# Substitutions in a minibinder against a bacterial isochorismatase-like protein

The starting design was a 68-residue helical minibinder, modelled against a bacterial isochorismatase-like domain-containing protein. All structures and binding effects described here were computed, not measured, and may be mistaken.

Target sequence: MLHQNALDQSRTALVVIDMQEAFRPKIADFAETASRIALMVEGAKLLGVPVLVTEQYPKGLGHTAEEIKAVLPDALGIIEKTAFSSCGASSFEDALRSTGARSILVCGIEAHICVNQTTHDLLARGFQVHILADCITARHQRNKAIALAKMQQSGAIPSSTEMALFELMRDAKHEQFKAIQRLIK

Starting design: SELEARRRAILAALKAIFERDPELSLEVVEFLQWYFGDGDDASPEIVAYLDEMRRKAEERDRRRGIRR

The predicted pose of the binder on its target:
């Protein structure tokens, strides 16, 4: 018997929001957060979990951070947006729908701006949202704390990289368990 | 000097943005002023650079007849 808040590997997608190199010098823990996101992307690839990536104004602001870009699927289409919510880009909504996902793992920046607005839009559209707290950051940690609290109050589920990966596998007999275990170590 | 290194990194990032697209719209330049132009790491040099880029964008719009 599976609680409705447990992740289902076949109905989960990972969304990486606006984790772009231009923001690196303004966010103190950018490198650490980017490394956690890269780890989560590698885990998602091993488990066949679709990955969607958004970029804010990439023509001006450039592209996704090197730590993450190095591990992205080769043919991944980056979703460009000017809206703060990823749901403001019709290509994002189309891509998300095509995954068949019910549960969305959310990470990226900034916690209180694009992450917060995307999370609320996803919740309003009936998705279950898990917020990967170790994969979300902001210029000011107070804003991250406030954003996590608001998203949780609205029905988002607190999570983390390791928590989500183990929920997706459910069993140490999972064929990718040793690969995931090595990744996390 | 960690603050000084961070200020240099911010300025370098801004210069890379404008080098990538020297004709960024005024709206994007105003966003950059807002995002990078506040906080303890927004040095006078950073603020001056952003102000210069804004002035260039305003002049470009004026030459093209775009109203403000």
């Amino acid at each position: 018997m599976l609680h409705q808040n447990a992740l289902d590997q076949s109905r989960t997608a990972l969304v990486v929001i606006d984790m772009q190199e231009a923001f690196r010098p303004k966010i103190a823990d950018f490198a650490e957060t980017a490394s956690r996101i890269a780890l989560m992307v590698e885990g998602a690839k091993l488990l066949g979990v679709p990955v969607l990536v958004t970029e804010q104004y990439p023509k001006g602001l450039g592209h996704t951070a090197e730590e993450i870009k190095a591990v992205l699927p080769d043919a991944l289409g980056i979703i460009e947006k000017t809206a703060f919510s990823s749901c403001g880009a019709s290509s994002f909504e189309d891509a998300l729908r095509s995954t068949g996902a019910r549960s969305i793992l959310v990470c990226g920046i900034e916690a209180h701006i694009c992450v917060n607005q995307t999370t609320h839009d996803l919740l309003a559209r009936g998705f279950q949202v898990h917020i990967l707290a170790d994969c979300i950051t902001a210029r000011h940690q107070r804003n991250k704390a406030i954003a996590l609290a608001k998203m949780q109050q609205s029905g988002a589920i607190p999570s983390s990289t390791e928590m989500a990966l183990f929920e997706l596998m459910r069993d140490a007999k999972h064929e990718q368990f040793k690969a995931i275990q090595r990744l996390i170590k | 000097s960690e603050l000084e290194a961070r200020r240099r990194a911010i300025l370098a990032a801004l210069k890379a943005i404008f080098e990538r697209d020297p004709e960024l719209s005024l709206e994007v330049v105003e966003f950059l002023q807002w995002y990078f132009g506040d906080g303890d790491d927004a040095s006078p040099e950073i603020v001056a650079y952003l102000d210069e880029m804004r002035r260039k964008a305003e002049e470009r719009d004026r030459r093209r007849g775009i109203r403000r």

The binder's first helix lay along the target, with Ile10 against target Pro25 and Lys26, and Ile17 against target Ala22 and Gly60. Binder Arg20 hydrogen-bonded to the target's Gly60 backbone. From the second helix, Val28 met target Tyr57, while Tyr35 reached target Phe23, Lys26, Glu110 and Arg139. Binder Phe36, Asp38 and Asp41 also gathered around target Lys26.

Every substitution was in the binder. Each mutant was built on and compared with the current lead, the best design up to that point, initially the starting design.

## 1. p.Arg20Glu

The p.Arg20Glu substitution was computed to be unfavorable. At this position in the first helix, arginine had hydrogen-bonded to the target's Gly60 backbone and rested against Gly62. The mutant could not be placed reliably on the target. Glutamate is shorter and cannot donate a hydrogen bond to a backbone carbonyl, which may explain the decline.

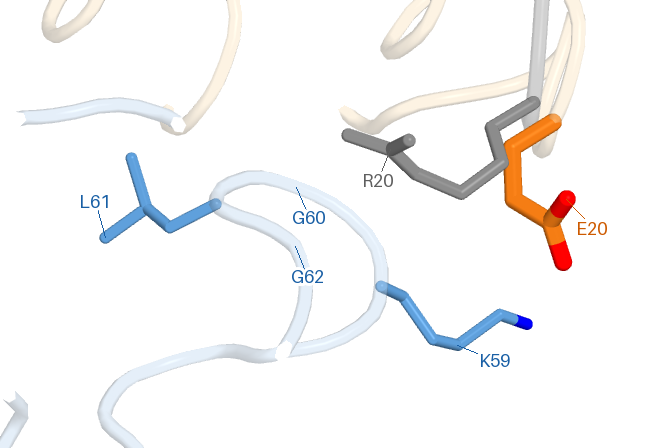
The p.Arg20Glu substitution beside target Lys59, Gly60, Leu61 and Gly62, with the old side chain gray, the new one orange and target residues blue. Throughout, dashed lines are the polar contacts of just the one model drawn; the discussion ignores those that don't recur across predictions.

## 2. p.Tyr35Asn

With p.Tyr35Asn, predicted binding was greatly reduced. The tyrosine had lain against target Phe23, Lys26, Glu110 and Arg139 and hydrogen-bonded to Glu110; with asparagine, no dependable binding mode emerged. Asparagine can form hydrogen bonds, but probably lacked the reach and broad ring face needed to span this patch.

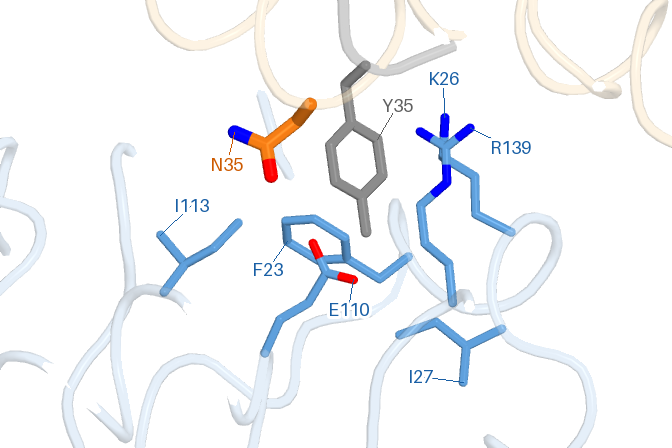
The p.Tyr35Asn substitution with target Phe23, Lys26, Glu110 and Arg139.

## 3. p.Ile10Gly

The p.Ile10Gly mutant underperformed in silico. Isoleucine had covered target Pro25 and Lys26 from the first helix, and without it the binder's position became uncertain. Glycine offers no nonpolar side chain and tends to loosen helices, and either effect could have contributed.

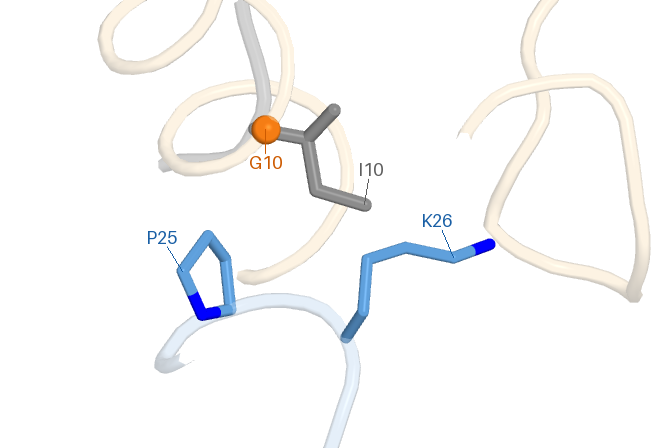
The p.Ile10Gly substitution next to target Pro25 and Lys26.

## 4. p.Arg6Ser/p.Arg20His/p.Asp38Lys

The combination p.Arg6Ser/p.Arg20His/p.Asp38Lys was predicted to be severely damaging and yielded no trustworthy complex. Binder Arg6 had only grazed target Pro25, whereas Arg20 and the backbone of loop residue Asp38 had hydrogen-bonded to target Gly60 and Lys26, respectively. Histidine may have fallen short of Gly60, and the new lysine may have been repelled by Lys26, but these effects were not separable.

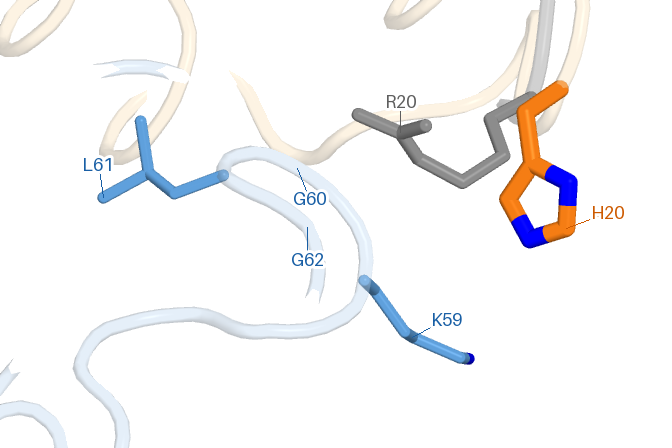
The p.Arg20His substitution near target residues Lys59 to Gly62.

## 5. p.Ala9Asn/p.Ala13Glu/p.Arg20Gln

The p.Ala9Asn/p.Ala13Glu/p.Arg20Gln mutant ranked worse, and its placement was unresolved. Both alanines had sat at the edge of contact with target Pro25, and Ala13 also approached target Ala22. Polar groups now faced this nonpolar surface, while glutamine lacked the length and charge of Arg20. Any of these changes could have been responsible.

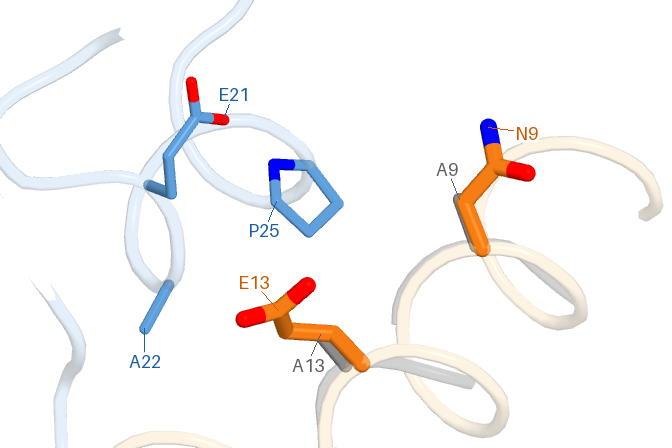
The p.Ala9Asn and p.Ala13Glu substitutions opposite target Glu21, Ala22 and Pro25.

## 6. p.Tyr35Pro

Introducing p.Tyr35Pro was computed to be highly unfavorable. It removed the ring that had linked target Phe23, Lys26, Glu110 and Arg139, and no credible arrangement of the two proteins remained. Proline may also have distorted the second helix, although the large decline with asparagine suggested that losing the tyrosine was sufficient.

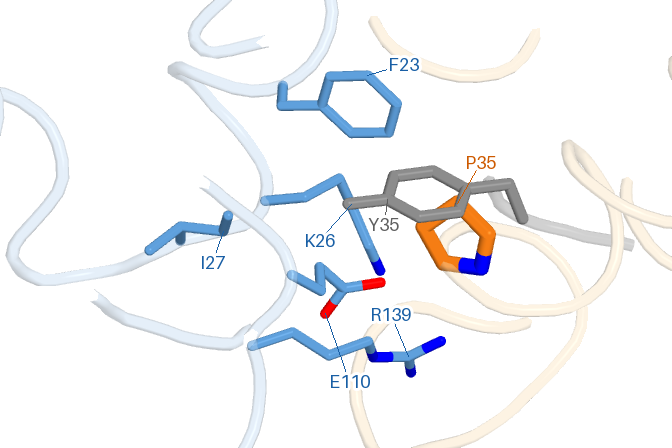
The p.Tyr35Pro substitution among target Phe23, Lys26, Glu110 and Arg139.

## 7. p.Arg20Leu/p.Tyr35Gln/p.Phe36Leu

Predicted binding was sharply reduced by p.Arg20Leu/p.Tyr35Gln/p.Phe36Leu, and the mutant had no well-defined position. Leucine could not reproduce the hydrogen bond from Arg20 to target Gly60, glutamine lacked the ring of Tyr35, and a smaller side chain replaced Phe36 beside target Lys26. The result agreed with the single substitutions at positions 20 and 35, but said little about position 36.

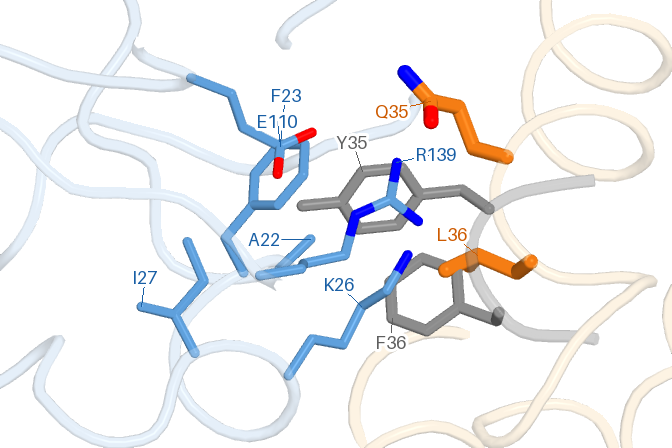
The p.Tyr35Gln and p.Phe36Leu substitutions with target Phe23, Lys26, Glu110 and Arg139.

## 8. p.Val28Phe

The p.Val28Phe substitution was predicted to be advantageous. From the second helix, valine had contacted only target Tyr57, whereas phenylalanine also reached target Leu61. The larger ring probably filled nonpolar space that valine had left open. Elsewhere, binder Ala9 settled against target Pro25, and Arg20 gained a hydrogen bond to the target's Leu61 backbone. This mutant became the current lead.

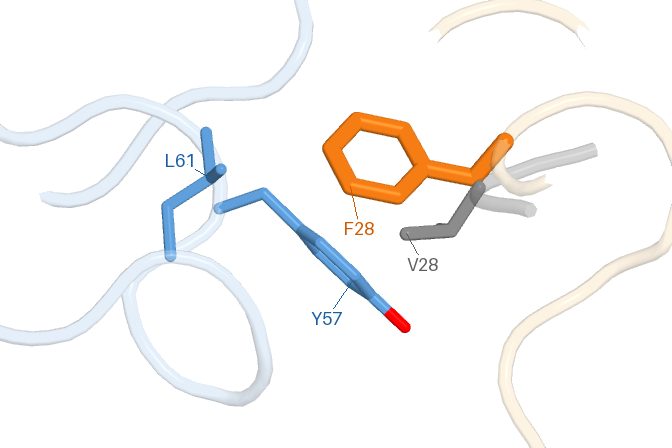
The p.Val28Phe substitution beside target Tyr57 and Leu61.

## 9. p.Ile17Val

The p.Ile17Val mutant ranked worse than the current lead. Isoleucine in the first helix had touched target Ala22, Gly60 and Leu61; valine kept Gly60 and Leu61 but no longer reached Ala22. Binder Ala9 also lost its contact with target Pro25. Removing a single carbon thus appeared to loosen the fit of this helix.

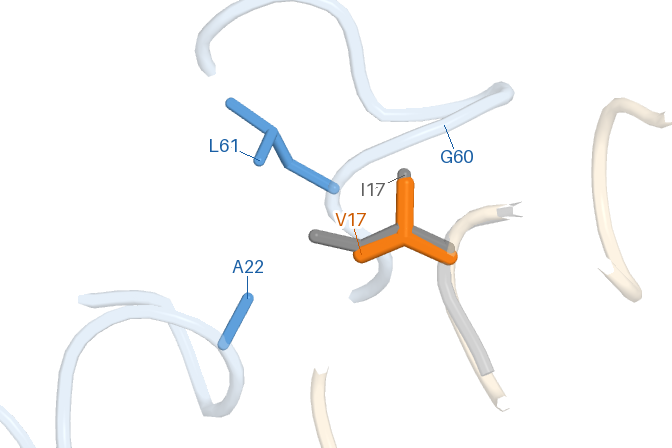
The p.Ile17Val substitution with target Ala22, Gly60 and Leu61.

## 10. p.Ala9Val/p.Ile17His/p.Phe28Leu

Together, p.Ala9Val/p.Ile17His/p.Phe28Leu underperformed by a wide margin in silico, with no reliable docking geometry. Valine added bulk against target Pro25, histidine put a polar ring where isoleucine had met target Ala22, Gly60 and Leu61, and leucine removed the aromatic ring from beside target Tyr57. The latter two changes plausibly disrupted nonpolar packing, but neither was tested alone.

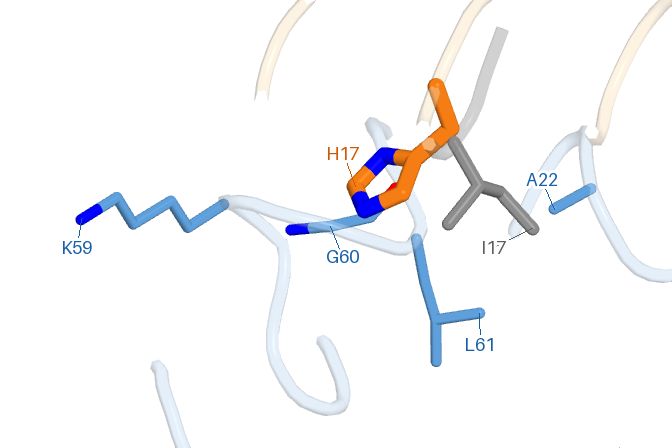
The p.Ile17His substitution, overlaid on the earlier design's pose, with target Ala22, Lys59, Gly60 and Leu61.

## 11. p.Ile10Phe/p.Asp21Asn/p.Leu24Lys

The p.Ile10Phe/p.Asp21Asn/p.Leu24Lys combination was computed to be strongly unfavorable, leaving the binding mode undetermined. In the loop after the first helix, Asp21 had hydrogen-bonded to target Tyr57 and contacted Lys59, while Leu24 leaned on Tyr57. Removing a negative charge and adding a positive one near target Lys59 may have been costly. Phenylalanine could also have crowded the Ile10 site on target Pro25 and Lys26.

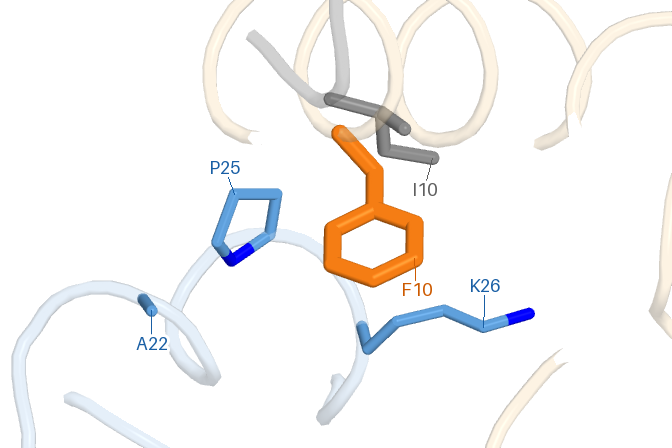
The p.Ile10Phe substitution facing target Ala22, Pro25 and Lys26.

## 12. p.Leu24Phe/p.Phe28Tyr/p.Met53Ile

The p.Leu24Phe/p.Phe28Tyr/p.Met53Ile mutant ranked far worse and could not be positioned with confidence. Binder Leu24 and Phe28 had both lain against target Tyr57, so enlarging both may have overfilled the site or buried a hydroxyl near target Leu61. Met53, in the third helix, had made no persistent target contact, although an effect on the fold could not be excluded.

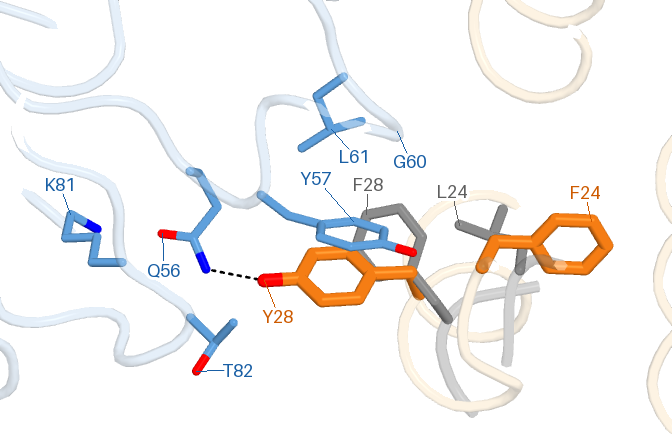
The p.Leu24Phe and p.Phe28Tyr substitutions around target Tyr57, Gly60 and Leu61.

## 13. p.Ala13Glu/p.Leu24Ser/p.Phe36Leu

With p.Ala13Glu/p.Leu24Ser/p.Phe36Leu, predicted binding was essentially unchanged, and the current lead was retained. Glu13 rested on target Ala22, which alanine had only skimmed. Ser24 gave up leucine's contact with target Tyr57, and Leu36 still met target Lys26.

Elsewhere, binder Phe28 reached target Gly60 and Tyr35 hydrogen-bonded to target Arg139, while Ile10 lost target Lys26, and Ile17 and Arg20 lost target Leu61. Gains and losses may have cancelled. The result also suggested that p.Ala13Glu and p.Phe36Leu had not been the main liabilities in mutants 5 and 7.

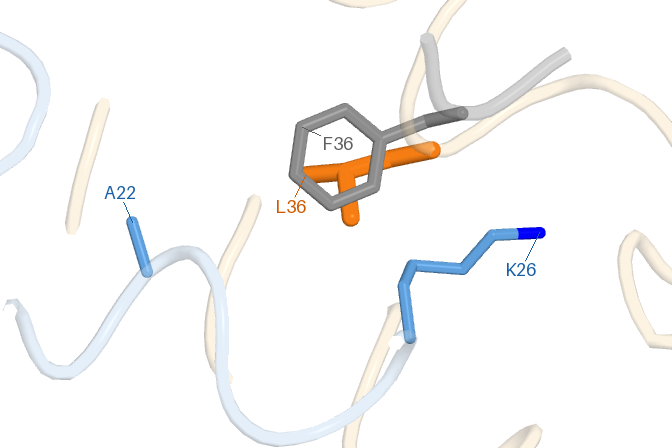
The p.Phe36Leu substitution with target Ala22 and Lys26.

## 14. p.Ala13Val/p.Leu24Gln/p.Ser25Pro

The p.Ala13Val/p.Leu24Gln/p.Ser25Pro mutant outperformed the current lead by a wide margin in silico and replaced it. Val13 sat against target Ala22 and Pro25, which alanine had scarcely reached. Gln24 exchanged leucine's nonpolar contact for hydrogen bonds to target Tyr57 and the Lys59 backbone. Binder Pro25 brushed target Tyr57, where serine had made no lasting contact, and may have stiffened the loop.

Binder Arg20, Phe28 and Tyr35 gained interactions with target Lys59, Gly60 and Arg139, respectively. Ile17 and Arg20 lost target Leu61, and Asp21 lost its hydrogen bond to target Tyr57. Fuller packing and glutamine's hydrogen bonds were plausible sources of the gain, but no substitution could be credited individually.

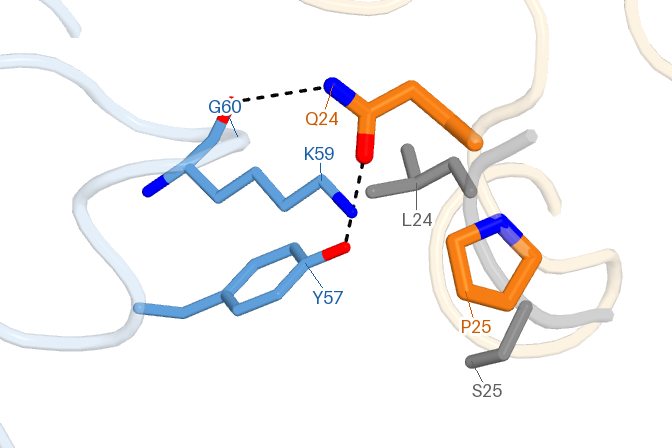
The p.Leu24Gln and p.Ser25Pro substitutions beside target Tyr57, Lys59 and Gly60.

## 15. p.Phe31Trp

The p.Phe31Trp substitution was predicted to be tolerated, with no clear benefit. In the second helix, phenylalanine had made only marginal contact with target Leu61, whereas tryptophan rested against it. Binder Tyr35 also regained its hydrogen bond to target Glu110. The contacts did not explain why these additions brought no advantage, and the substitution was not carried forward.

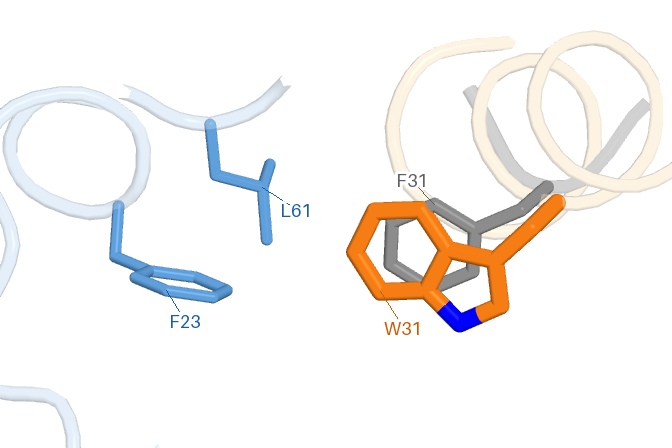
The p.Phe31Trp substitution near target Phe23 and Leu61.

## 16. p.Met53Lys

The p.Met53Lys mutant ranked about level with the current lead and was not adopted. Neither methionine nor lysine maintained contact with the target from the third helix, so the added charge probably lay too far from the interface to matter.

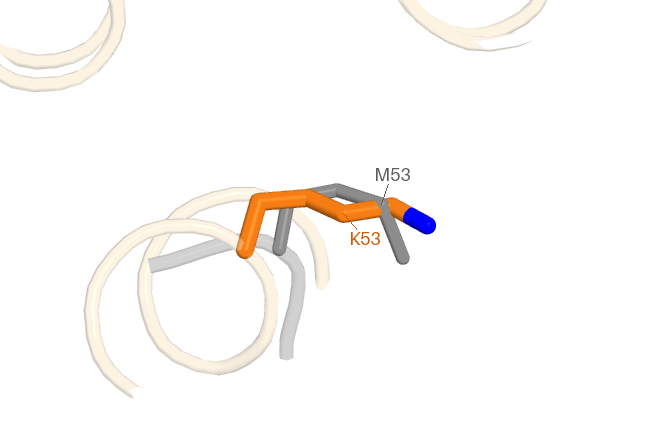
The p.Met53Lys substitution, with no target residue close enough to be drawn.

## Final design and interface preferences

The best design was mutant 14, carrying p.Ala13Val/p.Leu24Gln/p.Ser25Pro/p.Val28Phe. It ranked far better than the starting design, and its interface was modelled with confidence.

Final design: SELEARRRAILAVLKAIFERDPEQPLEFVEFLQWYFGDGDDASPEIVAYLDEMRRKAEERDRRRGIRR

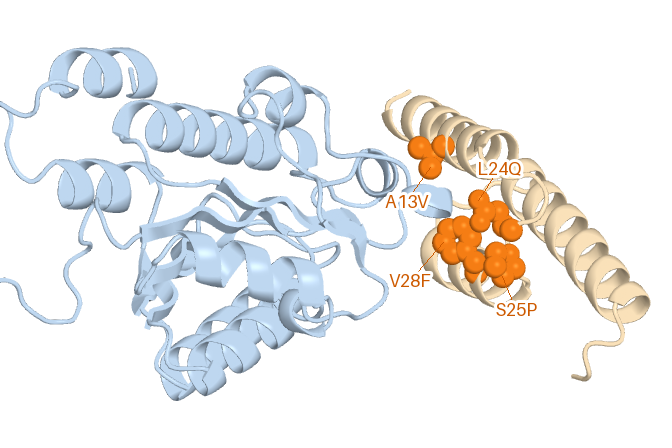
The whole final complex, with the target pale blue, the binder pale orange and side chains that differ from the start shown as orange spheres.

Around target Ala22, Pro25 and Lys26, the predictions favored a nonpolar helix face, with isoleucine at binder position 10 and, in the best combination, valine at 13. They preferred isoleucine to valine at 17, beside target Gly60. They also favored keeping Tyr35 across target Phe23, Lys26 and Arg139. Binder Phe36 and a salt bridge from Asp41 completed the setting of target Lys26, although Asp41 was never varied.

Along target Tyr57 to Gly62, the predictions favored the long hydrogen-bond donor Arg20 and the aromatic ring of Phe28. The best loop combined Gln24, which bonded to target Tyr57 and Lys59, with Pro25, and retained Asp21 in a salt bridge to target Lys59.

The predictions argued against replacing binder Arg20 or Tyr35 and against shrinking Ile10 or Ile17. Less certainly, since the evidence came from combined substitutions, they disfavored added positive charge near target Lys26 or Lys59 and excess bulk around target Tyr57. Tryptophan at binder position 31 and lysine at 53 offered no computed gain.